# Tuning a nanobody against a LexA repressor DNA-binding domain

The target is a LexA repressor DNA-binding domain-containing protein from the FCB group of bacteria, and the sequence may cover just one domain of it.

Target: MATTLSEDEKTILRYMIDLEDRGSEWPPARRIVTGTAIGSLRVEALLSTLALRGFVAAHPNLDEDPRYSVTSSGRQTLFKGGS

Starting nanobody, numbered sequentially along the chain: QVQLQESGGGLVQAGGSLRLSCAASGSVSSSNPMGWYRQAPGKEREFVAGITGSGLTVYADSVKGRFTISRDNAKNTVYLQMNSLKPEDTAVYYCAVLLGFRRGRISNPGPNVFYWGQGTQVTVSS

The predicted pose of the binder on its target:
């Protein structure tokens, strides 16, 4: 249901949405780290909490790190401002 | 395979406290994110609280300040301490683990793999 998004969570979601809207491939965590300048341990932790809430989906890859996409719920919660 | 065993539910007066436990076994490690969810009659299941392998916690707005999620990694068990309970907290509470895969293995089709417990009833009377 309603959950508050931290500023870092908003930054991550906006970055991922921007990539998706430009037609880019879903990013692995390391690209999110580089693109947001949020530390790698924090990005990985925040992707996990976003996934637990259904805002992000992890897409496993046999040969590479997982890639992440934003769900429709994630997009909706970002626009509500997640205070 | 994964097994989740919830316990600690029951009937409690408004303002009271309960502590839920979720013991995980099988292919669950301390690095797997886990969470608590709840479903009241006639409503959709909703997120309550979550904890990551590194110990970062997140809460639904409706329970912040009243509920605390914690994890005992040695016992592979997650707890939900519920204080200042309200009739609106009445629901079946489910524990879940996210079995996300970082490299080379997936046990189910689909982007995220959640495994759910059977649920425990919490009833808060006024």
């Amino acid at each position: 249901m309603a959950t508050t998004l931290s500023e870092d969570e908003k930054t991550i979601l906006r970055y991922m949405i921007d990539l998706e809207d430009r037609g880019s491939e879903w990013p692995p965590a390391r690209r999110i780290v580089t693109g947001t300048a949020i530390g790698s341990l924090r990005v990985e932790a925040l992707l996990s909490t976003l996934a637990l809430r259904g805002f992000v989906a992890a897409h496993p890859n046999l040969d590479e790190d997982p890639r992440y996409s934003v769900t429709s719920s994630g997009r909706q919660t970002l626009f509500k401002g997640g205070s | 395979q994964v097994q989740l065993q919830e316990s600690g539910g029951g009937l409690v007066q408004a303002g009271g406290s309960l502590r839920l436990s979720c013991a995980a076994s099988g292919s669950v490690s301390s690095s797997n994110p886990m969470g608590w969810y709840r479903q009241a009659p006639g409503k959709e299941r909703e997120f309550v609280a979550g904890i990551t392998g590194s110990g970062l916690t997140v809460y639904a707005d409706s329970v912040k300040g009243r509920f605390t999620i914690s994890r005992d990694n040695a016992k592979n068990t997650v707890y939900l301490q519920m204080n200042s309970l309200k009739p609106e907290d009445t629901a079946v509470y489910y524990c879940a683990v996210l079995l996300g895969f970082r490299r080379g293995r997936i046990s189910n089709p689909g982007p995220n793999v959640f495994y759910w417990g059977q649920g425990t009833q919490v009833t808060v009377s006024s």

The structures and the effects on binding described here are all computed predictions, and none has been measured.

1. P33D/Y59F, set against the starting design, is predicted to be far worse. The binder's P33, in CDR1, rests on S48 and L52 of a target helix, while Y59 in CDR2 has no lasting contact. The variant cannot be placed on the target with confidence. A carboxylate pressed against leucine is a plausible cause, though the two substitutions are not tested separately. The starting design remains the incumbent, the best so far.

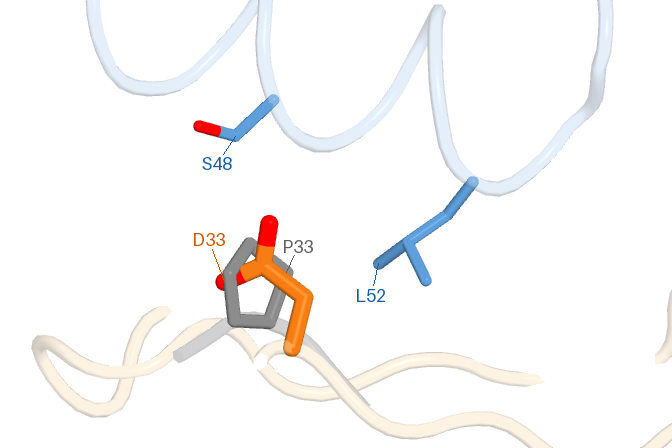
P33D beside target S48 and L52, with the old side chain in gray, the new one in orange and target residues in blue. Dashes in these pictures mark polar contacts in a single prediction; only those that persist from model to model count as bonds in the text.

2. Were the binder to take on G100I/P109G, the predicted result would be better binding. Neither CDR3 residue holds a steady contact beforehand. Afterwards I100 lies against A58 in a target strand and P66 in a loop, while G109 stays out of contact. Covering that nonpolar patch with a branched hydrocarbon is the likeliest source of the gain, although a more flexible backbone at 109 could contribute. Both substitutions are carried forward.

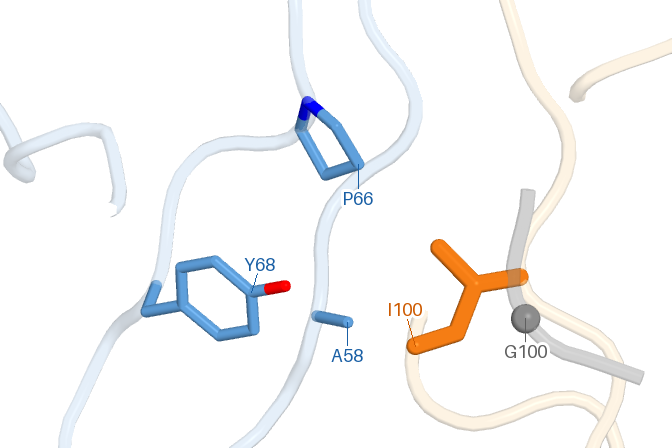
G100I with target A58, P66 and Y68.

3. Following R103Y/G104Q, the binder is expected to hold the target about as tightly as the incumbent does. In CDR3, R103 leans on target D63, whereas the tyrosine only grazes E64. Position 104 trades a faint contact with target L62 for faint ones with P60 and N61, and the binder's L98 settles onto target L52. Giving up an arginine beside an acidic loop has no evident net cost, which suggests this edge contributes little. The incumbent stays.

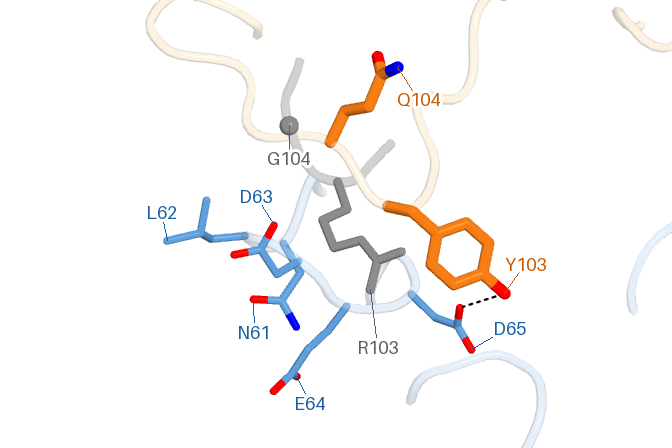
R103Y/G104Q alongside the target loop from N61 to D65.

4. For G50K/F114Y, the prediction is far weaker binding than the incumbent's. The binder's G50 in CDR2 just brushes target L52, and F114 in CDR3 sits against the same leucine. With both changed, no reliable complex emerges. Lysine probably forces a long, charged chain into a tight nonpolar space, and the added hydroxyl at 114 may also be unwelcome. The pair is dropped.

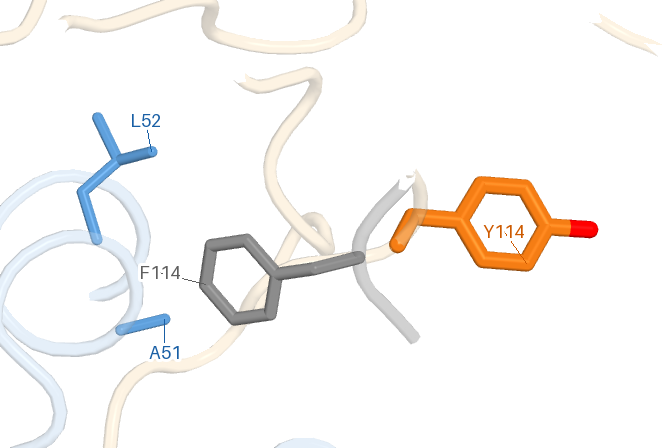
F114Y near target A51 and L52, with the variant superimposed on the earlier design's pose.

5. With G35A/P111L, the modelled result would be a loss of binding. In CDR1, A35 makes firmer contact with target L52 than glycine does. In CDR3, however, P111 rests on target H59, and the leucine merely skims A58. Elsewhere the binder's T52 leaves target S48, L98 gains L52, and R102 and R103 form salt bridges with target E44 and D65. These mixed changes do not clearly explain the decline, but they show that extra salt bridges need not mean a better design. Neither substitution is kept.

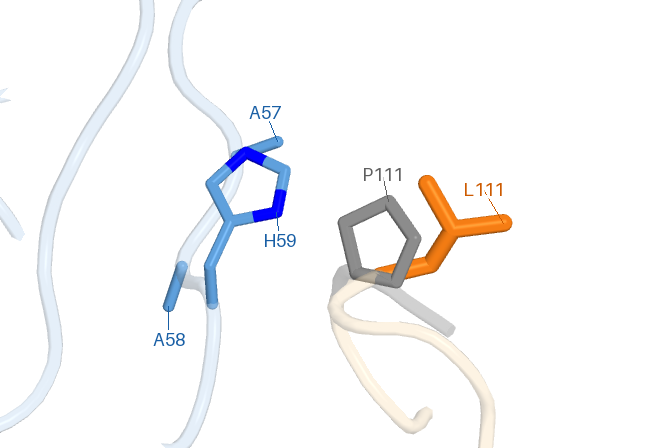
P111L next to target A57, A58 and H59.

6. After T52V/G110N, the binder is predicted to bind more tightly. Its T52, in CDR2, contacts only target S48, while valine spans A45, S48 and T49 along the helix. Valine has nearly the shape of threonine, with a methyl replacing the hydroxyl, so it plausibly suits a snug site lined by small side chains. In CDR3, N110 lightly touches target A58 as well as the P60 that glycine already grazes. The contacts point to valine as the main contributor without proving it. This variant becomes the incumbent.

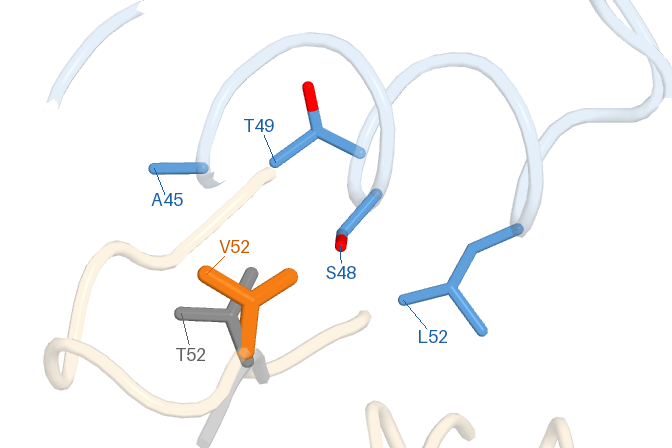
T52V against target A45, S48, T49 and L52.

7. Compared with the incumbent, V52I/L98K comes out far worse in the prediction. The binder's V52 fits against target A45, S48 and T49, and L98 in CDR3 lies on target A51. The variant has no dependable binding pose. Isoleucine may crowd the helix, while lysine brings a charge to a nonpolar contact where shedding its water would be costly. Both are discarded.

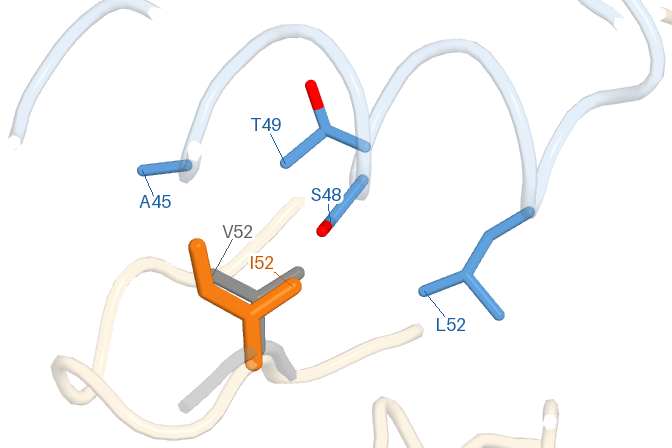
V52I near target A45, S48, T49 and L52, with the variant overlaid on the earlier design's pose.

8. Should the binder adopt V52Y/G104D, a large loss of binding would be expected. Once more the valine contacts with target A45, S48 and T49 give way to an uncertain placement. A tyrosine ring is probably too big for that site. G104 only skirts target N61 and L62, but an aspartate there could also be repelled by the acidic residues that follow them. The incumbent is unchanged.

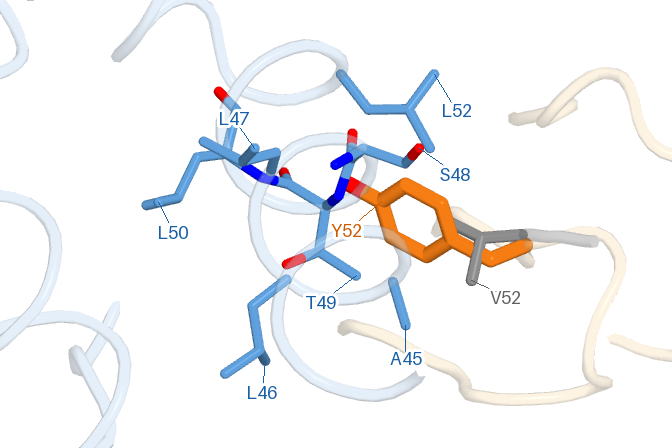
V52Y by the target stretch from A45 to L52, with the variant set onto the earlier design's pose.

9. Following M34F/V52I, the binder is predicted to bind less tightly. Position 34 in CDR1 hardly reaches target L52 with either side chain. The binder's I52 keeps target A45 and S48 but loses T49. Its neighbors loosen too, with P33 leaving S48 and L56 leaving A45 and T49. The extra carbon may prop the binder away from the helix, though F34 could also be responsible. Since a pose survives with I52 here, L98K looks like the more damaging part of step 7. This pair is not retained.

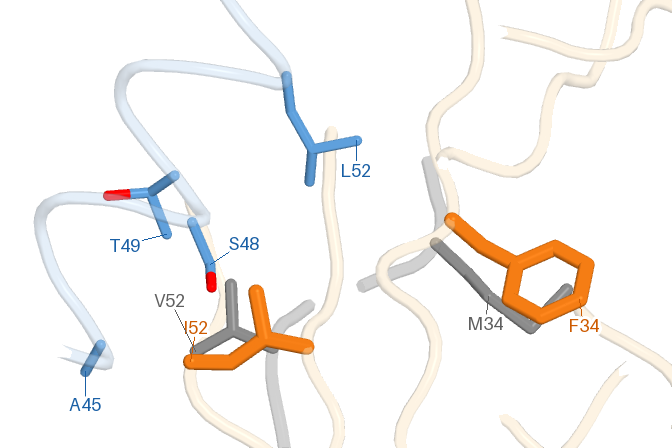
M34F/V52I with target A45, S48, T49 and L52.

10. L56D/G109D gives a worse predicted result than the incumbent. The binder's L56, in CDR2, covers target A45 and T49, while aspartate reaches only A45. Position 109 still has no steady partner, and framework D61 loses its backbone hydrogen bond to target A2 and its contact with T3. A short, charged side chain is presumably a poor cover for the methyl groups on this helix face. The incumbent holds.

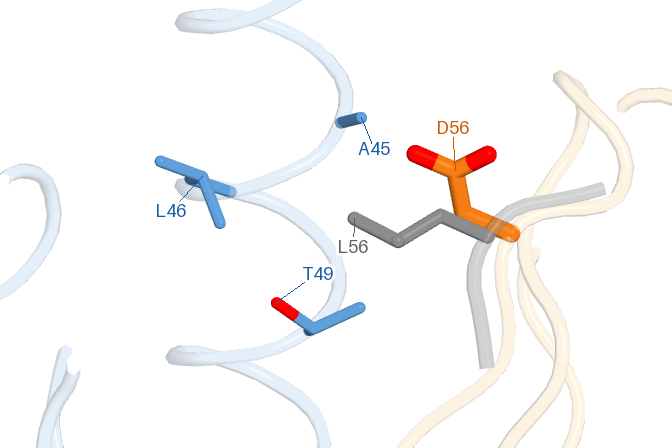
L56D beside target A45, L46 and T49.

11. Were the binder given R103K/N112Y, its computed binding would be essentially unchanged. In CDR3, N112 hydrogen-bonds to the backbone of target V56 and A58 and touches A57. Tyrosine gives up those bonds and instead lies against A51, A57 and A58. Position 103 moves from target L62 and D63 to D65. Meanwhile the binder's D61 loses target A2, I100 loses P66, and R102 loses a salt bridge with D65. The new packing may offset these losses, and the variant is not adopted.

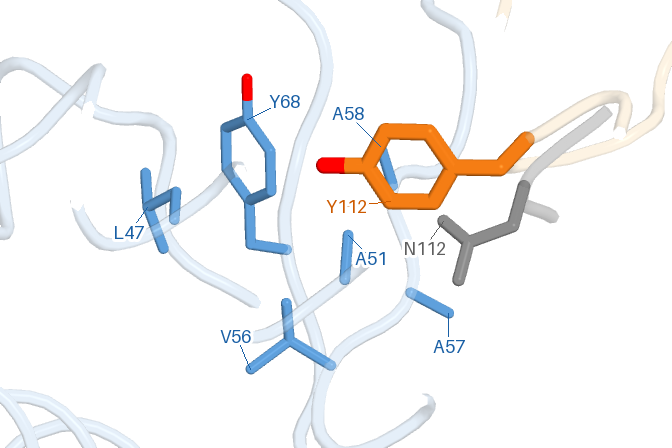
N112Y among target L47, A51, V56, A57, A58 and Y68.

12. With N32D/L99I/P111N in place, the binder is expected to bind more tightly. Positions 32 in CDR1 and 99 in CDR3 have no steady contact before or after, and position 111 exchanges its hold on target H59 for a glancing touch of P60. The gains appear elsewhere in CDR3, where F101 meets target P66 and V113 meets P60. The binder's D61 loses a hydrogen bond to target T4, R102 its salt bridge with D65, and R103 its contact with D63. The loop may be resettling to favor nonpolar packing, but no single substitution can be credited. All three join the incumbent.

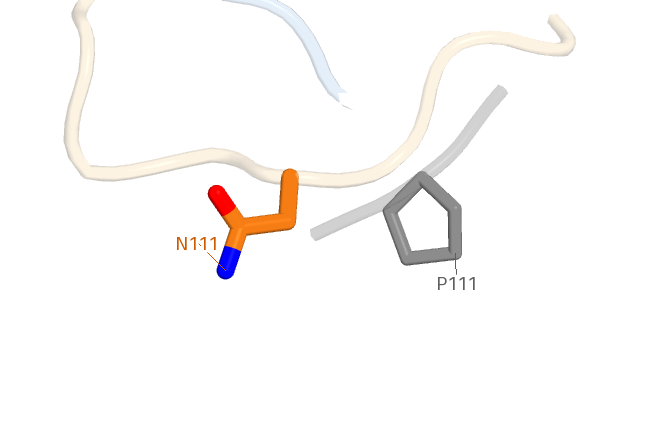
P111N with the old binder overlaid on the new pose and no target residue near enough to draw.

13. Relative to the incumbent, I100F/V113Y is predicted to bind less well. At 100, isoleucine contacts target A58 and P66, whereas phenylalanine spreads over S48, A51, A58 and Y68 and leaves P66. Y113 keeps valine's contact with target P60 and adds packing and backbone hydrogen bonds at A58 and H59. The longer contact list does not explain the outcome. One clue is that the binder's L56 comes off target A45, so the rings may disturb the fit on the helix. Both are set aside.

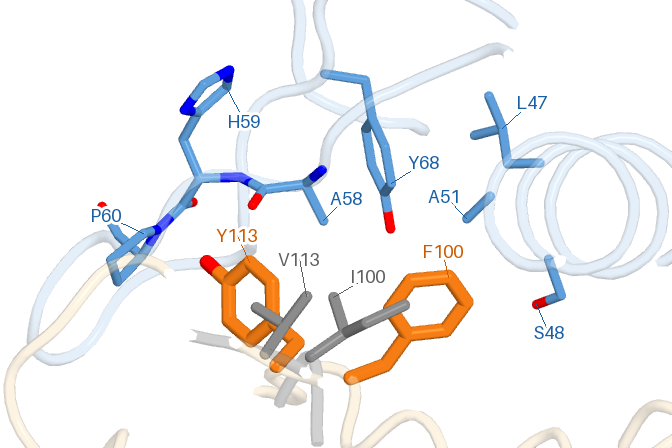
I100F/V113Y with target S48, A51, A58, H59, P60 and Y68.

14. If the binder took on P33A/L98F, the predicted result would be weaker binding. Alanine at 33 keeps target L52 but loses S48. At 98, leucine touches target A51 and L52, while phenylalanine shifts to A51 and A58. The binder's I100 loses A58 and L56 loses A45, although I106 picks up target L62. The ring may displace I100 while the smaller alanine leaves part of the helix uncovered. The incumbent stands.

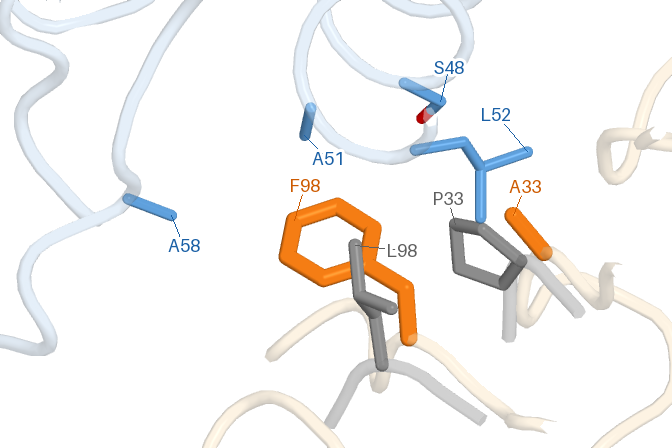
P33A/L98F around target S48, A51, L52 and A58.

15. Following I51F/L56I/F101P, the binder is modelled as binding less tightly. Position 51 in CDR2 remains at the fringe of target L52. Where L56 sits firmly on target A45 and T49, isoleucine only brushes them and R42. P101 contacts target A58 and P60 in place of phenylalanine's P66. The pose shifts, with I100 losing A58 and V113 losing P60, while the binder's D61, N111 and N112 gain hydrogen bonds to target T4, H59 and V56. These apparently fail to repay the lost packing, and nothing is carried forward.

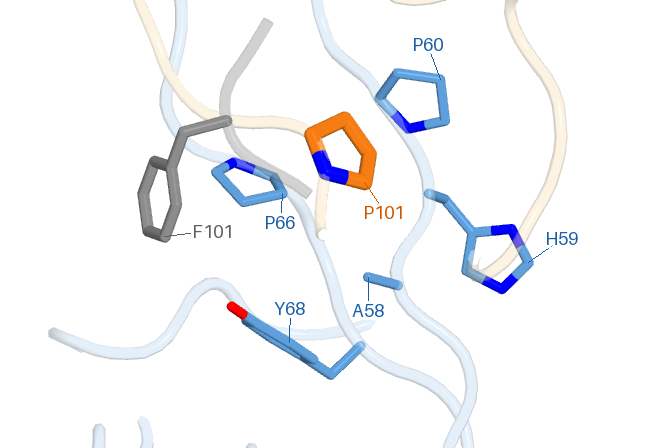
F101P near target A58, H59, P60, P66 and Y68.

16. For G35E/V52M, predicted binding falls far below the incumbent's. The binder's G35 lies at the edge of target L52, and V52 nestles against A45, S48 and T49. After the change, no credible pose is found. Glutamate probably adds bulk and charge beside the leucine, and methionine may be too long for the valine site. The variant is rejected.

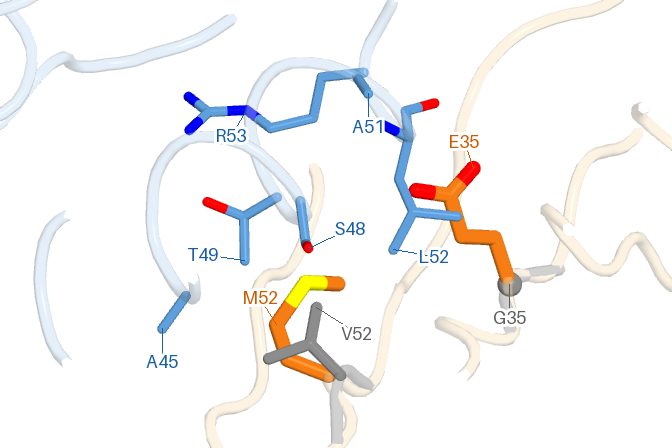
G35E/V52M along the target helix from A45 to R53, with the variant superimposed on the earlier design's pose.

The best design overall comes from step 12 and carries N32D/T52V/L99I/G100I/P109G/G110N/P111N. It is predicted to bind far better than the start, with a confidently modelled interface.

Final sequence: QVQLQESGGGLVQAGGSLRLSCAASGSVSSSDPMGWYRQAPGKEREFVAGIVGSGLTVYADSVKGRFTISRDNAKNTVYLQMNSLKPEDTAVYYCAVLIIFRRGRISNGNNNVFYWGQGTQVTVSS

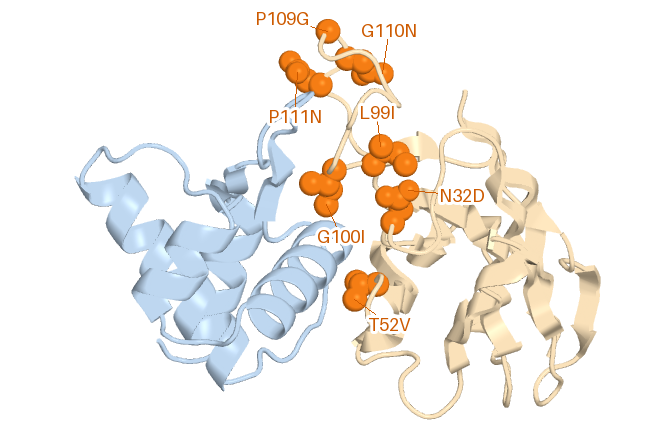
The final complex, with the target in pale blue, the binder in pale orange and side chains that differ from the start as orange spheres.

The predictions favor a close, mostly nonpolar fit to the target helix from A45 to R53. Target L52 is central, met by the binder's P33, F47 and L98, with Y37 hydrogen-bonding to its backbone. The binder's V52, L56 and V58 cover the A45, S48, T49 and R53 face. Compact valine does best at binder position 52, where every variant with a larger residue fares worse, and leucine is favored at 56 and 98.

The other main patch is target A58, P60, L62 and P66. Here the predictions favor isoleucine at binder position 100, phenylalanine at 101 and valine at 113, with R102 and N108 resting on the target loop. Framework D61 adds contact with target A2 and T3, while binder positions 103 and 112 appear more tolerant of change.

The things to avoid are charges at binder positions 33, 35, 50, 56 and 98, and aromatic rings at 52, 98, 100 and 113, bearing in mind that each is tested alongside other substitutions. On this target, the predictions favor preserving snug packing over adding salt bridges or hydrogen bonds.